# A minibinder interface on yeast single-stranded DNA-binding protein

A phenylalanine projects from a helix of the target, the single-stranded DNA-binding protein of Saccharomycetales, at a site that also takes in neighbouring strands and a loop. An 86-residue minibinder lies across this surface. All structures and binding effects described here are computed, and none is measured experimentally.

Target sequence: MFKQSIRSFSTTIKPQLAKMSLIGTIGSDLIKQTTSNGKDYLRYSIAVNSKNKGEQLTSWFNIACFNELQINFMTEYLGKGSKIFVEADVSNTNYEKSDGSKSTNLMLFQTNFEVLKYPKNESTEEAT

Starting binder: SKELFEKALKFAVEALRENGFDVDESQVKILSARIGEDDDDLPPGLQAFYFEFEGKVYRLNVYVDKNGEKKMALSKTSERFLYLLQ

Predicted complex (target, then binder):
Amino acid sequence: MFKQSIRSFSTTIKPQLAKMSLIGTIGSDLIKQTTSNGKDYLRYSIAVNSKNKGEQLTSWFNIACFNELQINFMTEYLGKGSKIFVEADVSNTNYEKSDGSKSTNLMLFQTNFEVLKYPKNESTEEAT
Amino acid sequence: SKELFEKALKFAVEALRENGFDVDESQVKILSARIGEDDDDLPPGLQAFYFEFEGKVYRLNVYVDKNGEKKMALSKTSERFLYLLQ
């Protein structure tokens, strides 16, 4: 009778959330890649600079994007030196190395972006 | 310009319908509409639109890629990003 009766209201399921927002500078070439299953993706690095008592700190984050529309736009107009806002889902996997120390594998899956500064196109005259 | 806003409105409705919304022009408010030109911070030929629909802000980029294919990229604007603009 109620195949469609399973409703979010009838359960006490709380949504779970792990999100990150970054503002930074793209530090790698934007080259579209393809999985063995034929899905396009983009993997790139972004640098976030900060200062702590006069010391400059750069945090590097690796971002993966599987959204075709975002990949196509970014590879068309962006590259190294682009400044962007990016929003990503976060996954963090803990594991133990062979020496007994702990490590993490942080994964950031892009859900959205906004361009703050496009790369500059310098005037180029074709040398003859 | 009025012509650019009318163009943006048609693109916004088209993009929303392609994403499964039942919408007409009266439900959409264009917030900004730009076309990139030489000496602009926006790449030449890129059409960048922001609009409001059902209380949410969207960004729509319309462009022709390097292969000559027309592209239309719609996304919902992040609330955190909107806060940074204000």

Each variant is built from, and compared with, the best design so far, called the baseline. Residues belong to the binder unless assigned to the target.

## The third strand and the target helix

Asn61, on the third strand, rests against target Phe73. If the binder is given Asn61Phe, it is predicted to bind much worse. The new ring still meets target Phe73, but nearby Tyr63 loses its hydrogen bond to that residue's backbone, which may account for the cost in this sequence context.

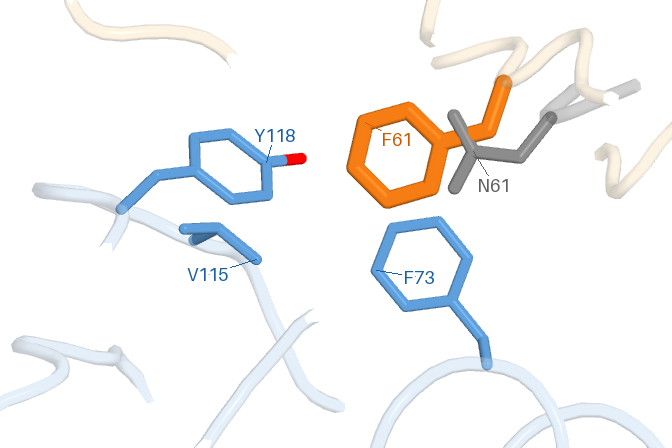
Asn61Phe is shown with the old side chain in gray, the new one in orange, and target Phe73, Val115 and Tyr118 in blue. Each close-up shows one of several predicted models, with close polar atoms joined by dashes; some don't hold up in repeat predictions, and the text doesn't count them.

Besides making that hydrogen bond, Tyr63 lies against target Phe73, Glu76 and Tyr77. Upon Tyr63Trp, the complex is expected to form less readily. Tryptophan keeps both aromatic neighbours but loses the hydrogen bond and the packing with target Glu76, and the backbone of Lys66 no longer bonds to that glutamate. The larger ring apparently cannot replace the tyrosine hydroxyl.

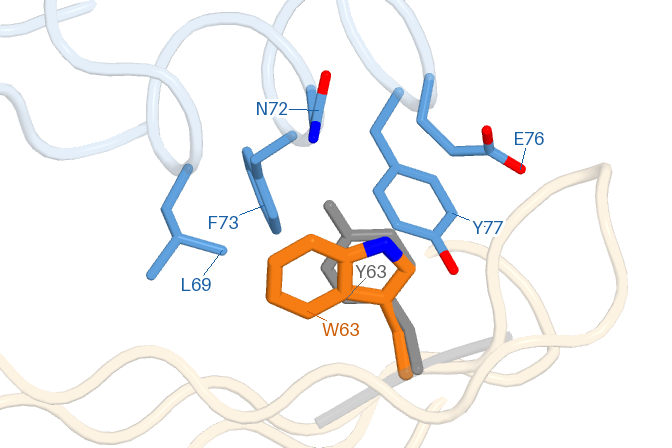
Tyr63Trp is shown beside target Phe73, Glu76 and Tyr77.

When Tyr63Ile replaces the same hydrogen-bonding ring, predicted affinity falls sharply. No reliable binding arrangement emerges, plausibly because a short, branched side chain has neither the reach nor the hydroxyl of tyrosine.

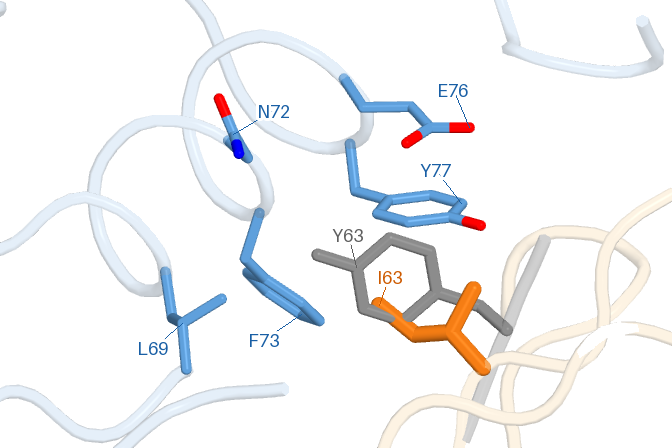
Tyr63Ile is shown beside target Phe73, Glu76 and Tyr77.

## The second helix and the strand face

Leu74Val/Phe81Tyr alters a fourth-strand leucine that grazes target Leu69 and a second-helix ring seated on target Phe85, Glu114 and Leu116. The computed consequence is much weaker binding. The binder's placement becomes uncertain, and this variant alone cannot separate the shortened side chain from the added hydroxyl.

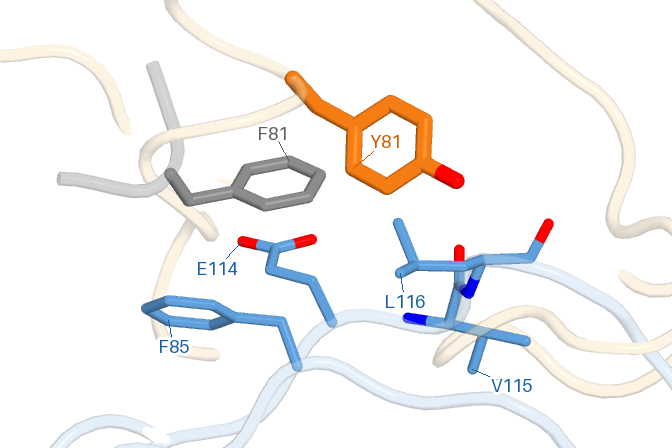
Phe81Tyr is shown near target Phe85, Glu114 and Leu116, with the variant superimposed on the earlier design's pose.

Lys71, on the fourth strand, only brushes target Asn72. Given Lys71Phe, the binder is predicted to bind far worse, and it finds no well-defined position. The mutation trades a flexible, charged side chain for a hydrophobic ring, but the slight original contact does not explain so large a loss.

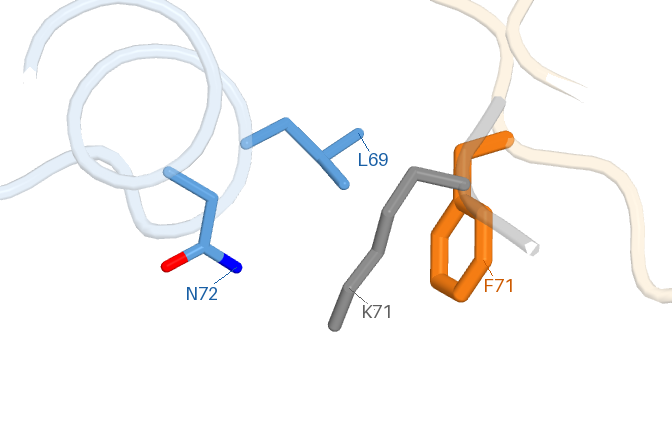
Lys71Phe is shown beside target Leu69 and Asn72.

Asp65, on the third strand, just reaches target Glu76, while Phe81 covers target Phe85, Glu114 and Leu116. Upon Asp65Asn/Phe81Arg, the complex is expected to form far less readily, and its geometry is unresolved. Arginine may suit this largely hydrophobic patch poorly, although removing the aspartate's charge could also contribute.

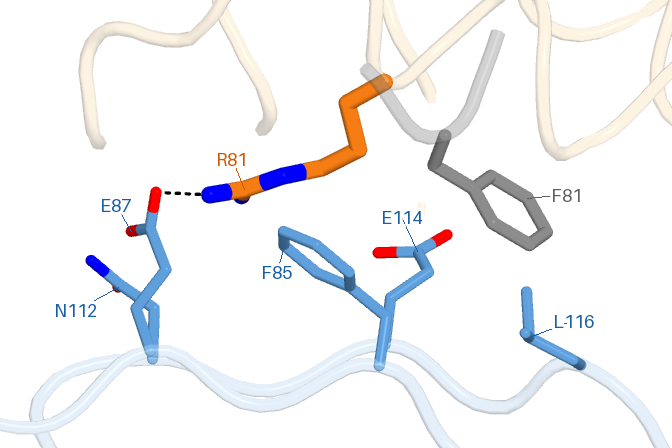
Phe81Arg is shown near target Phe85, Glu114 and Leu116.

Tyr63 bonds to the backbone of target Phe73, and Arg80, in the second helix, leans on target Phe85. When Tyr63Phe/Arg80Pro is introduced, modelled affinity drops steeply, leaving no dependable structure of the complex. Phenylalanine lacks the bonding hydroxyl and proline can distort a helix, so either could be responsible.

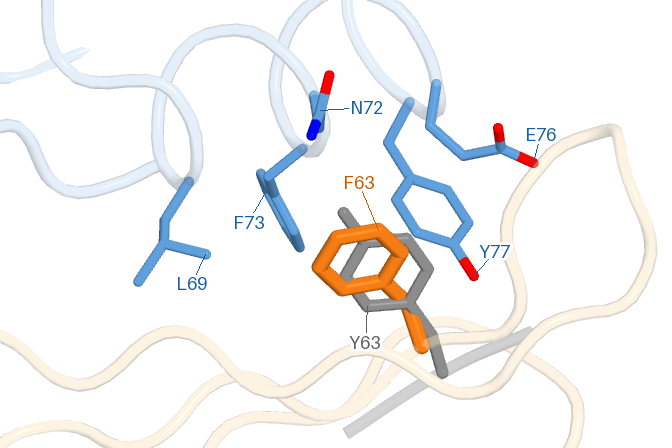
Tyr63Phe is shown near target Phe73, Glu76 and Tyr77, with the variant superimposed on the earlier design's pose.

Val57Ile/Asn61Gln enlarges two third-strand residues, the first without a lasting target contact and the second adjoining target Phe73. The predicted result is much poorer binding, with no settled orientation. Although both mutations are conservative, the added bulk might disturb the binder's own packing or its fit to the target.

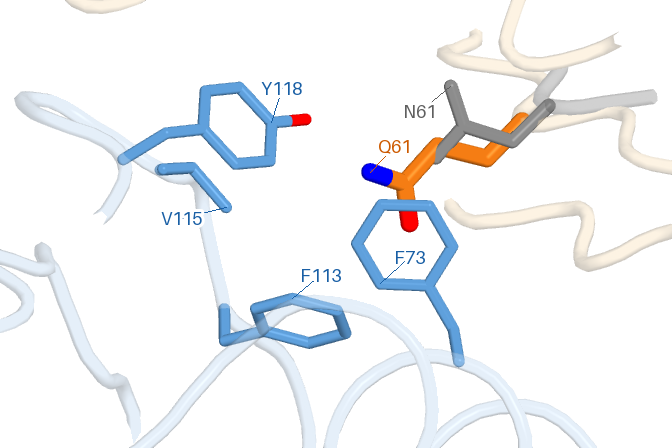
Asn61Gln is shown near target Phe73, Phe113 and Tyr118, with the variant superimposed on the earlier design's pose.

Phe49, on the second strand, makes no persistent target contact, whereas Arg80 rests on target Phe85. If the binder receives Phe49Tyr/Arg80Glu, it is predicted to bind better, and this variant replaces the starting design as the baseline. Tyr49 remains off the interface. Glu80 keeps the packing and adds a hydrogen bond to target Ser21, despite approaching the like charge of target Glu87. That bond may outweigh the repulsion, but neither mutation is tested alone.

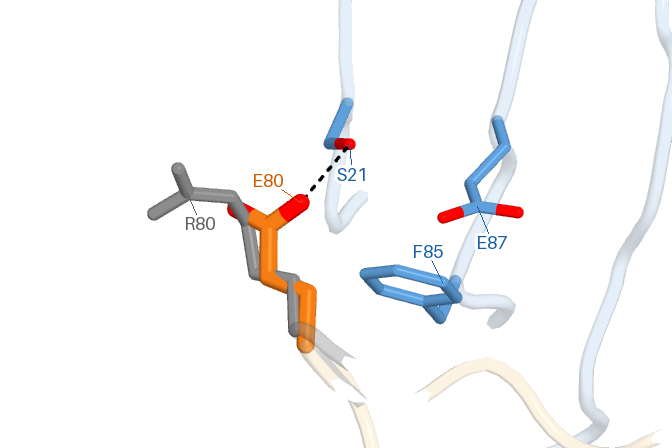
Arg80Glu is shown beside target Ser21, Phe85 and Glu87.

In this baseline, Lys71 skims target Asn72, and Phe81 sits on target Phe85, Glu114 and Leu116. Upon Lys71Gln/Phe81Gln, the complex is computed to form much less readily, and the binder cannot be placed reliably. Lost aromatic packing is a plausible cause, though the lysine may matter too.

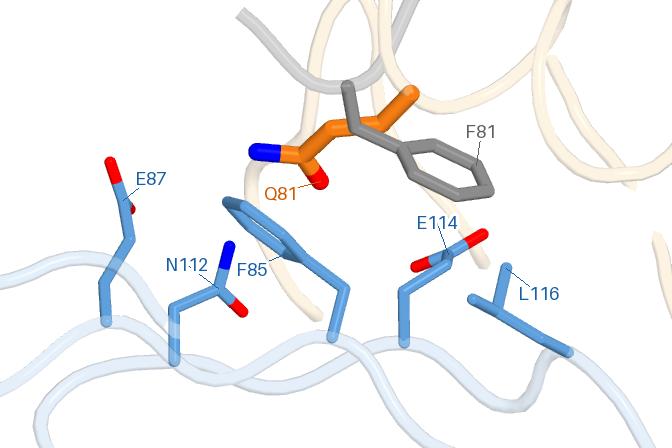
Phe81Gln is shown near target Phe85, Glu114 and Leu116.

## The loop and the periphery

Leu46, in a loop, nestles among target Phe73, Tyr77 and Tyr118, while Leu74 now has no consistent target contact. When Leu46Ala/Leu74Phe is put into the binder, predicted affinity falls greatly, and no clear binding mode remains. Alanine probably leaves a gap among the rings, and extra bulk at position 74 may cause separate strain.

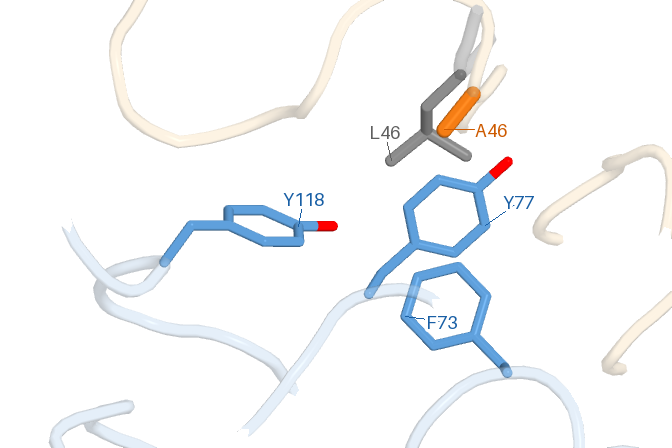
Leu46Ala is shown among target Phe73, Tyr77 and Tyr118.

Asn19Asp changes a first-helix residue that has no sustained contact with the target. Its computed consequence is that binding holds about level, so the baseline is retained. The aspartate also stays free of the target, which probably explains why its charge is tolerated.

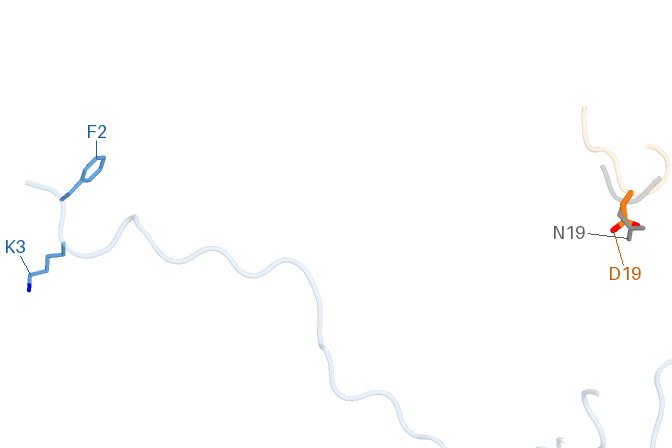
Asn19Asp is shown with target Phe2 and Lys3.

Pro44, in the loop, lightly contacts target Tyr77, and Tyr63 engages target Phe73, Glu76 and Tyr77. Given Pro44Asp/Tyr63Pro, the binder is expected to bind far worse, with no trustworthy docked arrangement. Proline at position 63 removes the ring and hydroxyl and may disrupt the strand, while aspartate may loosen the loop.

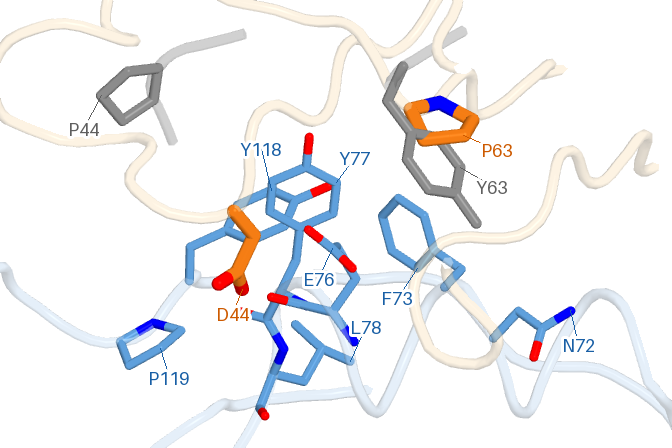
Pro44Asp/Tyr63Pro is shown near target Phe73, Glu76, Tyr77 and Tyr118, with the variant superimposed on the earlier design's pose.

Pro43, in the same loop, lies against target Tyr77 and Tyr118. Upon Pro43Asp, the complex is predicted to form far less readily, and its structure becomes uncertain. Proline's rigid, nonpolar ring probably complements these aromatic faces better than a carboxylate does, and it may also hold the loop in shape.

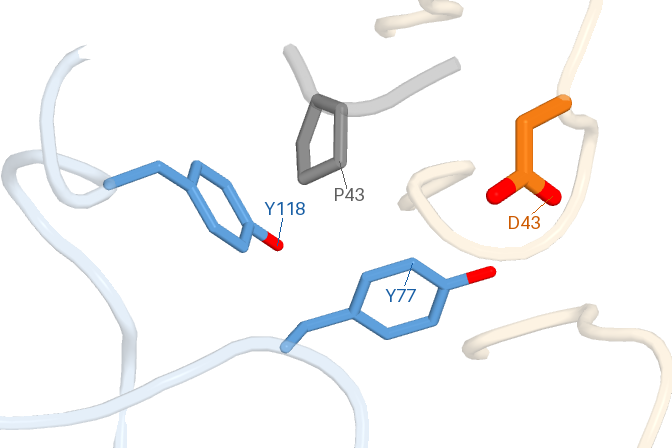
Pro43Asp is shown near target Tyr77 and Tyr118, with the variant superimposed on the earlier design's pose.

## Around the target's phenylalanines

Asn61 still adjoins target Phe73 in the baseline carrying Phe49Tyr/Arg80Glu. When Asn61Phe is introduced here, predicted affinity rises, and the variant becomes the baseline. Phe61 contacts both target Phe73 and target Phe113, Arg59 gains packing against the latter, and Tyr63 keeps its hydrogen bond. The ring seems to help when it extends the aromatic cluster without costing that bond. The contacts do not reveal how the two earlier mutations allow this.

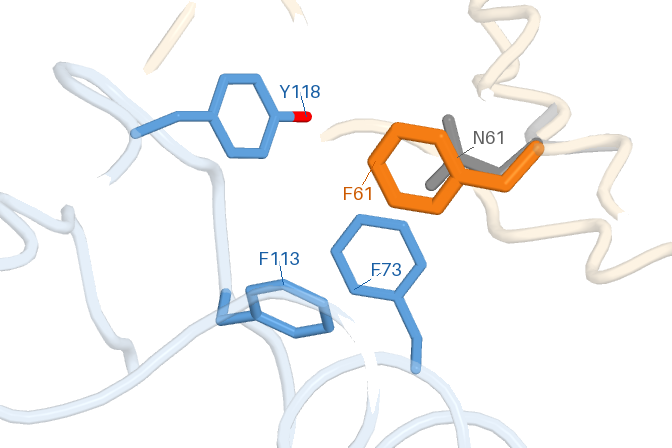
Asn61Phe is shown beside target Phe73, Phe113 and Tyr118.

Phe81Tyr, now on its own, adds a hydroxyl to the ring covering target Phe85, Glu114 and Leu116. The modelled result is essentially unchanged binding, and the mutation is not carried forward. Tyrosine keeps the same partners, suggesting that the ring is what matters. This points toward Leu74Val in the earlier pairing, although the baseline has since changed.

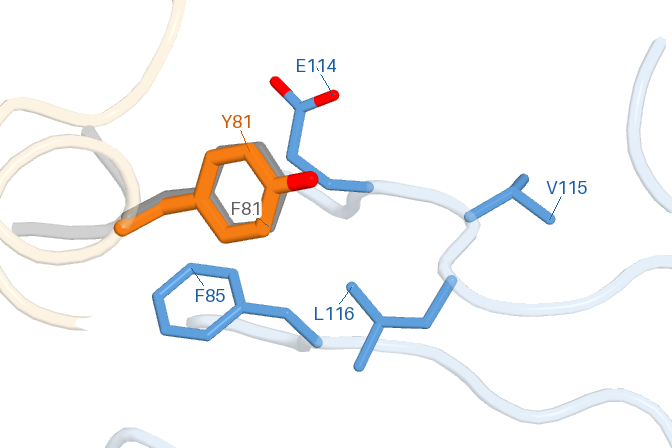
Phe81Tyr is shown beside target Phe85, Glu114 and Leu116.

Asp41 grazes target Tyr118, while Ser78, in another loop, touches target Phe85 and hydrogen-bonds to target Glu87. If the binder is given Asp41Asn/Ser78His, it is predicted to bind much worse. Asn41 keeps the marginal contact, and His78 keeps the packing but loses the bond. Glu80 no longer bonds to target Ser21, and Arg59 stops packing against target Phe113. A new bond from Thr77 to target Glu114 and the separation of Glu80 from target Glu87 appear not to compensate. Histidine may be too bulky here, though its effect is not isolated.

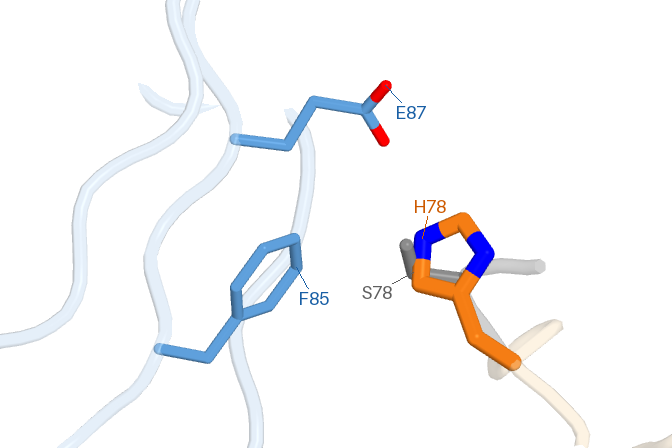
Ser78His is shown near target Phe85 and Glu87, with the old binder superimposed on the new pose.

## The whole interface

The best design carries Phe49Tyr/Asn61Phe/Arg80Glu. Its interface is modelled with confidence, and it is predicted to bind far better than the starting binder.

Final binder: SKELFEKALKFAVEALRENGFDVDESQVKILSARIGEDDDDLPPGLQAYYFEFEGKVYRLFVYVDKNGEKKMALSKTSEEFLYLLQ

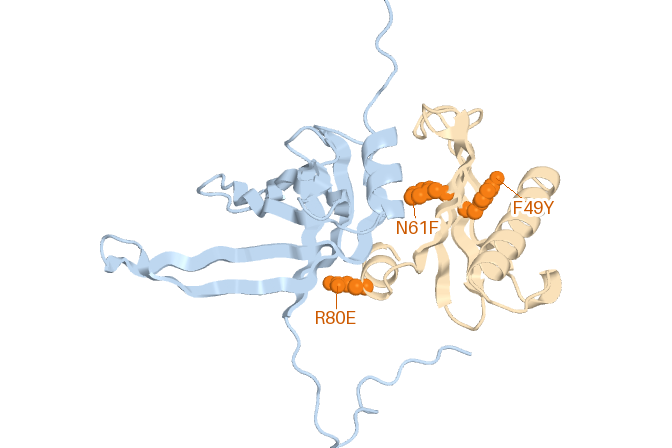
The final complex is shown with the target in pale blue, the binder in pale orange, and side chains that differ from the start as orange spheres.

The predictions favor nonpolar loop residues, Leu42, Pro43 and Leu46, against the aromatic patch formed by target Phe73, Tyr77 and Tyr118. They favor tyrosine at position 63, where it supplies both packing and a hydrogen bond to the target backbone. Phenylalanine at position 61 bridges target Phe73 and Phe113, but is favored only in the context containing Tyr49 and Glu80.

Over the target's strands, the preferred design places an aromatic ring at position 81, where phenylalanine and tyrosine serve about equally, with Leu84 alongside on target Phe85. Polar contacts surround this patch: Tyr50 and Arg59 with target Glu114, the small Ser78 with target Glu87, and Glu80 with target Ser21. On the helix side, Lys66 forms a salt bridge with target Glu76.

The predictions disfavor replacing Tyr63, or placing aspartate at position 43 or phenylalanine at position 71. On the weaker evidence of paired mutations, they also disfavor shrinking Leu46, changing Leu74, enlarging Ser78, and putting a polar, nonaromatic side chain at position 81.